The site on this bacterial cupin type-2 domain-containing protein posed a mixed chemical problem. Its strands carried aromatic and aliphatic side chains alongside glutamates, and its loops were largely polar or charged. A binder had to cover nonpolar surface without stranding the nearby charges away from water or a partner.

Target sequence: MQNKFSLAAAQEALKQSGQEFTLLLEHGTLAVELYQPHETVKQTPHEQDEVYVIATGESKFFLSGETSQVRAGDFLFVPAAAEHRFLNFSPDFSTWVLFYGPKGGENGIVKKVAIP

Starting nanobody (VHH) sequence: QVQLVESGGGSVQAGGSLRLSCAASGQTFQVSLMGWFRQAPGKEREGVAALRRSDGDTYYADSVKGRFTVSLDNAKNTVYLQMNSLKPEDTALYYCAAKLGLMGNFFIPEDINYWGQGTQVTVSA

Residues are numbered sequentially along each chain, not by an antibody scheme. All structures and effects on binding were computed predictions, not measurements. Each mutant was made from, and compared with, the best design so far, called the working design. The starting nanobody could not be placed reliably on the target.

## Mutant 1: Gln30→Ala, Gly101→Ile

Introducing Gln30→Ala in CDR1 and Gly101→Ile in CDR3 was predicted to lower binding. The changes removed an amide and put a branched side chain at a flexible position. Neither design had a dependable pose, so no contacts explained the loss.

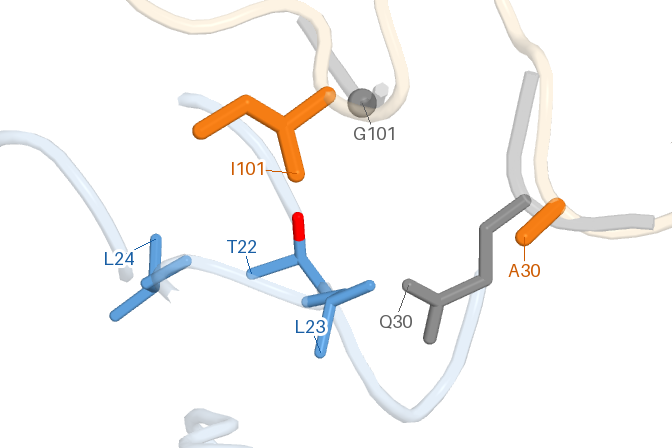
Gly101→Ile and Gln30→Ala near target Thr22, Leu23 and Leu24, with the old binder laid onto the new pose (old side chains gray, new ones orange, target residues blue). The close-ups each come from a single predicted structure, whose polar contacts are dashed; the text goes by what most predictions agree on, which may be fewer bonds.

## Mutant 2: Leu100→Ile, Asn105→Lys

With Leu100→Ile and Asn105→Lys in CDR3, predicted recognition of the target was poorer than in the working design. Moving a branch point and adding a positive charge left the placement uncertain, and the starting sequence was kept.

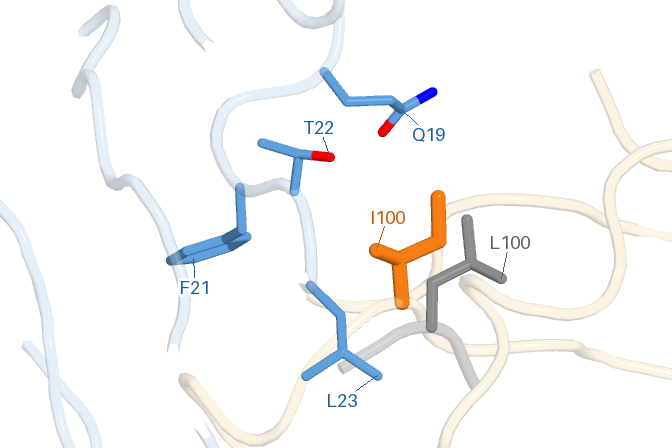
Leu100→Ile with target Gln19, Phe21, Thr22 and Leu23.

## Mutant 3: Leu100→Phe, Leu102→Lys

Against the working design, the Leu100→Phe, Leu102→Lys mutant was expected to bind more weakly. Two CDR3 leucines gave way to a ring and a charge, again with no trustworthy contacts to interpret. Both changes were dropped.

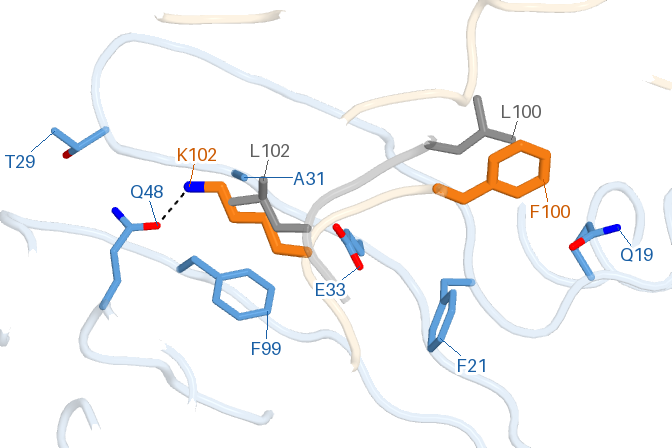
Leu102→Lys and Leu100→Phe with target residues including Phe21, Ala31, Glu33 and Phe99.

## Mutant 4: Ser54→Ala, Leu102→Met

Introducing Ser54→Ala in CDR2 and Leu102→Met in CDR3 raised predicted binding, and this became the working design. A credible pose emerged, with binder Ala54 resting against target Glu26. Binder Met102 lay on target Ala31 and Phe99, and its backbone hydrogen-bonded to target Glu33 and His46. Flexible, unbranched methionine may have fitted this nonpolar patch better than leucine, but neither change was tested alone.

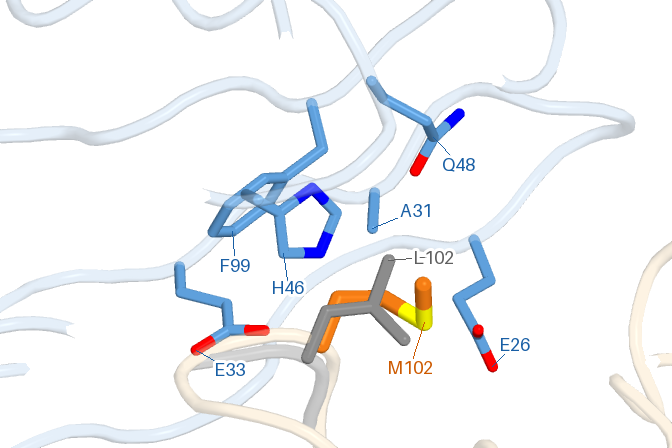
Leu102→Met with target residues including Ala31, Glu33, His46 and Phe99.

## Mutant 5: Ser32→Glu, Tyr59→Arg

With Ser32→Glu in CDR1 and Tyr59→Arg in CDR2, modelled recognition was far poorer than in the working design. Binder Ser32 had hydrogen-bonded to target Glu26, and binder Tyr59 had leaned on target Glu47 and Lys103. The mutant had no reliable pose. Either new charge could have met a like one on the target, glutamate at Glu26 or arginine at Lys103.

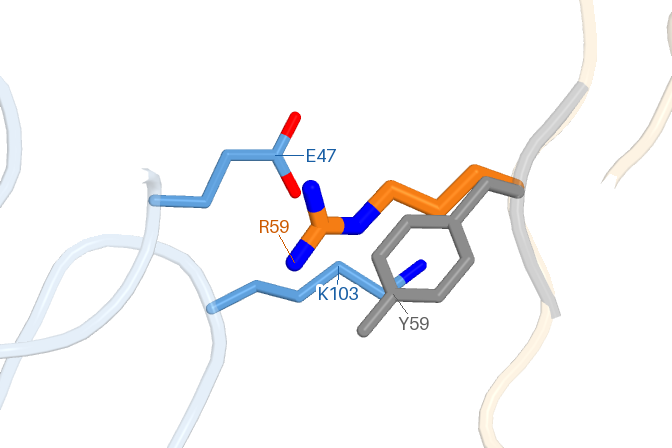
Tyr59→Arg with target Glu47 and Lys103, the mutant laid onto the earlier pose.

## Mutant 6: Ala54→Val, Tyr59→Lys

Compared with the working design, the CDR2 mutant Ala54→Val, Tyr59→Lys was predicted to bind far more weakly. Its placement became uncertain. Valine may have been too bulky where alanine had met target Glu26, and lysine lacked the flat ring that had lain against target Glu47 and Lys103.

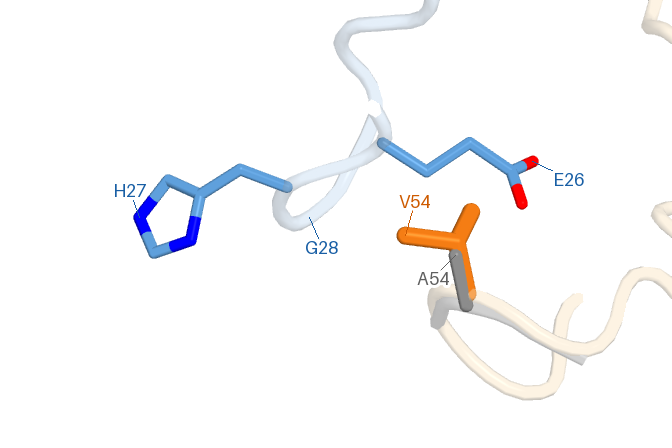
Ala54→Val with target Glu26, His27 and Gly28, the mutant laid onto the earlier pose.

## Mutant 7: Asp57→Glu, Tyr59→Asp

Introducing Asp57→Glu and Tyr59→Asp in CDR2 lowered computed binding. Binder Asp57 had formed a salt bridge with target Lys103, but the mutant could not be positioned with confidence. Glutamate kept the charge on a longer arm, while aspartate at 59 removed the ring and may have repelled target Glu47.

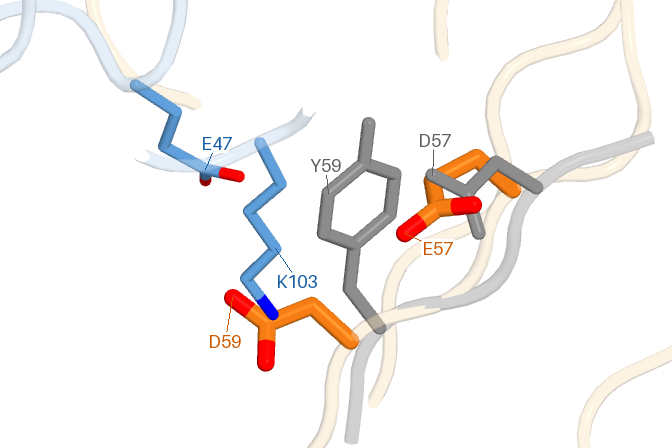
Tyr59→Asp and Asp57→Glu with target Glu47 and Lys103.

## Mutant 8: Asp57→Arg, Thr58→Arg

In the Asp57→Arg, Thr58→Arg mutant, predicted recognition was far poorer than in the working design. Both CDR2 positions had held target Lys103, Asp57 by its charge and Thr58 by a backbone hydrogen bond. Two arginines beside that lysine were plausibly repelled, and no dependable pose remained. Mutant 4 stayed the working design.

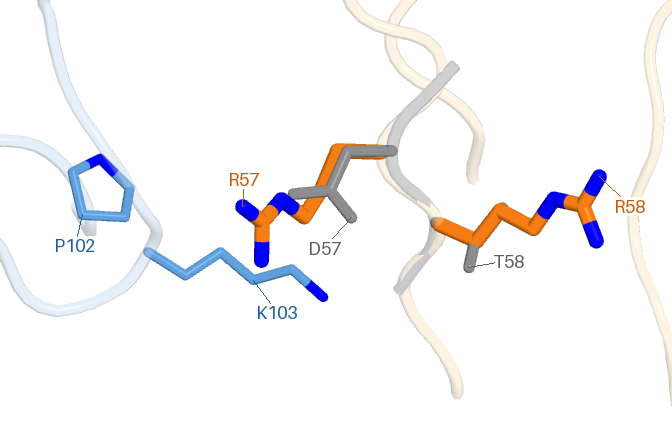
Asp57→Arg and Thr58→Arg with target Pro102 and Lys103, the mutant laid onto the earlier pose.

## Mutant 9: Leu100→Asn

Against the working design, the Leu100→Asn mutant was predicted to bind far more tightly, and it was carried forward. This CDR3 leucine had only grazed target Gln19 and Phe21, and asparagine just brushed Phe21. Binder Met102 also lost its backbone hydrogen bond to target His46, so the contacts did not explain the gain. A smaller polar residue may have suited the loop's shape or its exposure to water.

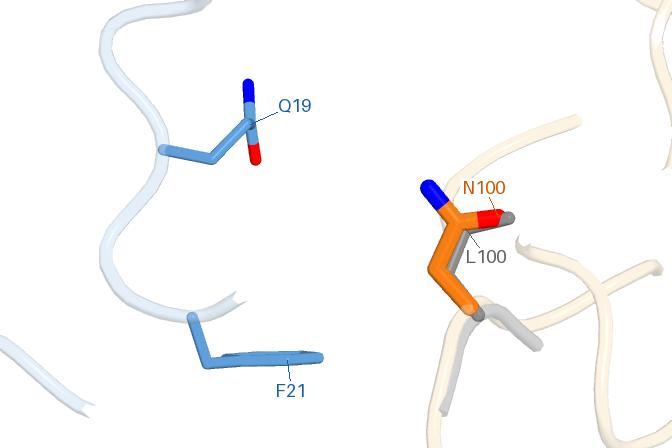
Leu100→Asn with target Gln19 and Phe21.

## Mutant 10: Asp55→Asn, Asn105→Ser

Introducing Asp55→Asn in CDR2 and Asn105→Ser in CDR3 raised predicted binding, and both joined the working design. As before, binder residue 55 sat against target Gly28 and binder residue 105 scarcely reached target Thr44. Elsewhere, binder Phe29 settled onto target Leu23 and binder Arg52 gained a hydrogen bond to target Gln48, while binder Asp57 lost its salt bridge to target Lys103. The benefit may have come from this rearrangement, which could not be assigned to either change.

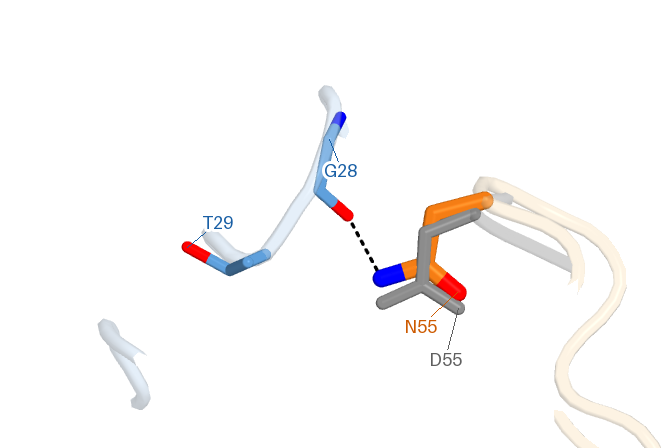
Asp55→Asn with target Gly28 and Thr29.

## Mutant 11: Thr58→Trp, Gly104→Tyr

With Thr58→Trp in CDR2 and Gly104→Tyr in CDR3, computed recognition fell far below that of the working design. Binder Thr58 had bonded to target Lys103 through its backbone, and binder Gly104 had skimmed target Thr44 and His46. The pose became unreliable, perhaps because the large rings lacked room or CDR3 needed glycine's flexibility.

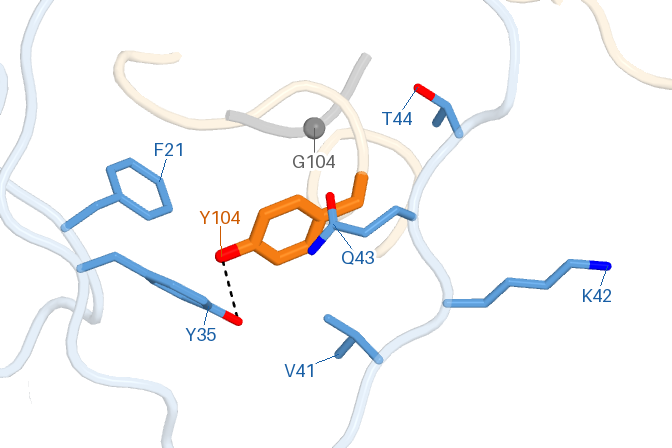
Gly104→Tyr with target residues including Phe21, Tyr35, Lys42 and Thr44.

## Mutant 12: Arg52→Tyr, Met102→His

Relative to the working design, the Arg52→Tyr, Met102→His mutant was expected to bind far more weakly. In CDR2, Arg52 had formed a salt bridge with target Glu26, lain against target Thr29, and hydrogen-bonded to that residue's backbone and to target Gln48. Tyrosine offered only a hydrogen bond to target His46.

In CDR3, histidine kept methionine's contacts with target Ala31, Phe99 and Glu33 and added a hydrogen bond to Glu26. Losing arginine therefore seemed the likelier cause, although a polar ring on a nonpolar patch may also have carried a cost.

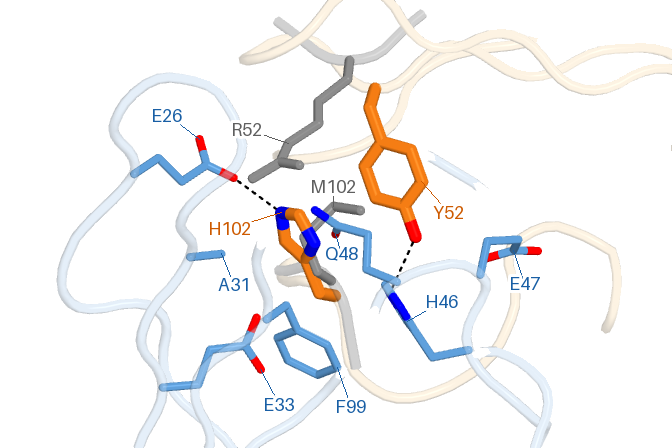
Met102→His and Arg52→Tyr with target residues including Glu26, Ala31, His46 and Phe99.

## Mutant 13: Gln30→Ile, Ala54→Tyr

Introducing Gln30→Ile in CDR1 and Ala54→Tyr in CDR2 sharply lowered predicted binding. Binder Gln30 had hydrogen-bonded to target Thr22 and the Leu23 backbone while lying against Leu23. Isoleucine, whose side chain cannot form such bonds, hardly reached that leucine. Tyrosine met target Gly28 and Thr29, whereas alanine had met Glu26.

Binder Phe29 and Asn55 also lost contact with target Leu23 and Gly28, respectively. A new backbone hydrogen bond from binder Met103 to target Glu33 apparently did not compensate.

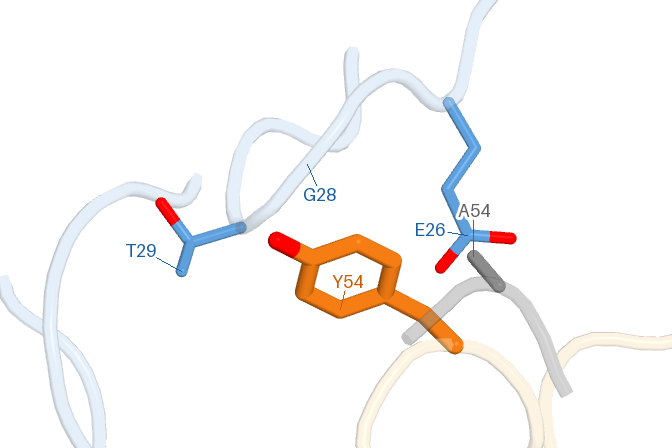
Ala54→Tyr with target Glu26, Gly28 and Thr29.

## Mutant 14: Phe29→Thr, Gly104→Glu

With Phe29→Thr in CDR1 and Gly104→Glu in CDR3, modelled recognition was far poorer than in the working design. Threonine removed the ring that had covered target Leu23, and glutamate added bulk and charge where glycine had grazed target Thr44 and His46. Without a credible pose, the cause remained unclear.

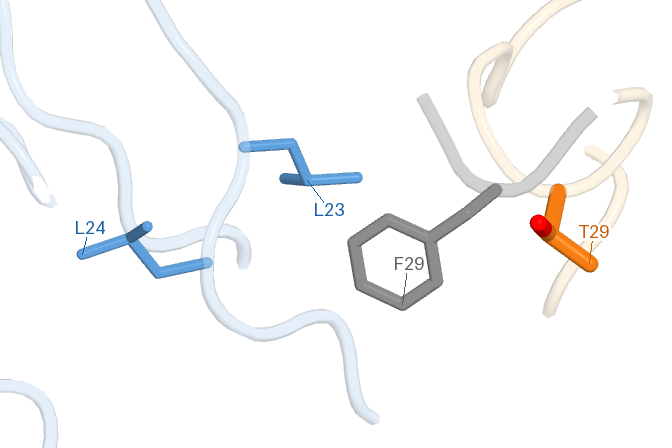
Binder Phe29→Thr with target Leu23 and Leu24, the mutant laid onto the earlier pose.

## Mutant 15: Arg52→Pro, Gly104→Leu

Against the working design, the Arg52→Pro, Gly104→Leu mutant was predicted to bind far more weakly. It could not be placed reliably. Proline lacked the groups with which arginine had engaged target Glu26, Thr29 and Gln48, and may have distorted CDR2. Leucine may have crowded CDR3 near target Thr44 and His46.

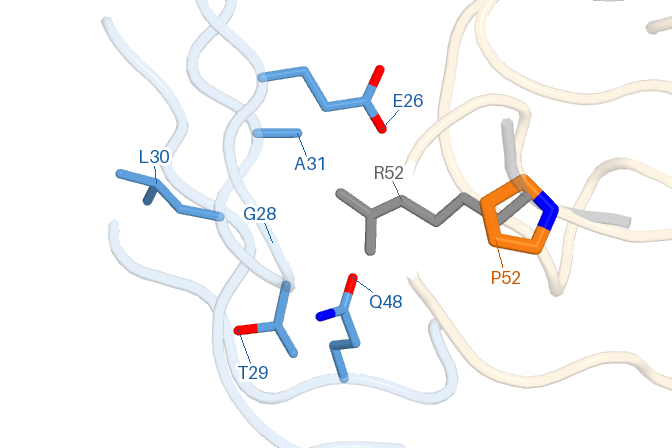
Arg52→Pro with target residues including Glu26, Thr29 and Gln48, the mutant laid onto the earlier pose.

## The final design

Mutant 10 was the best overall, carrying Ser54→Ala, Asp55→Asn, Leu100→Asn, Leu102→Met and Asn105→Ser. It was predicted to bind far better than the start, with moderate confidence in its interface.

Final sequence: QVQLVESGGGSVQAGGSLRLSCAASGQTFQVSLMGWFRQAPGKEREGVAALRRANGDTYYADSVKGRFTVSLDNAKNTVYLQMNSLKPEDTALYYCAAKNGMMGSFFIPEDINYWGQGTQVTVSA

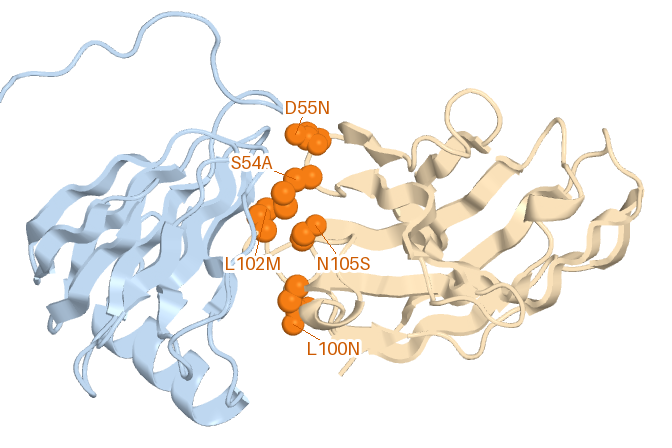
The final complex, with the target pale blue, the binder pale orange and side chains that differ from the start as orange spheres.

## What the predictions favored

The predictions favored flexible nonpolar side chains over the target's strands: binder Met102 on target Ala31 and Phe99, and binder Met103 on target Phe21, Tyr35, Val97 and Phe99. Target Glu26 was met by a positive charge, a hydroxyl and a small side chain, from binder Arg52, Ser32 and Ala54.

Around these, the binder offered a ring at 29 and an amide at 30 to target Thr22 and Leu23, and the Tyr59 ring and Thr58 backbone to target Lys103. Binder Asn55 met target Gly28. Binder Ile108 lay on target Thr44 and binder Asp111 paired with target Lys42, though these two, like Met103, were never varied.

The only preference shown by a single change was asparagine over leucine at binder position 100. The paired changes argued more tentatively against replacing binder Phe29, Gln30, Arg52 or Tyr59, enlarging Ala54 or Gly104, or setting like charges beside target Glu26, Glu47 or Lys103.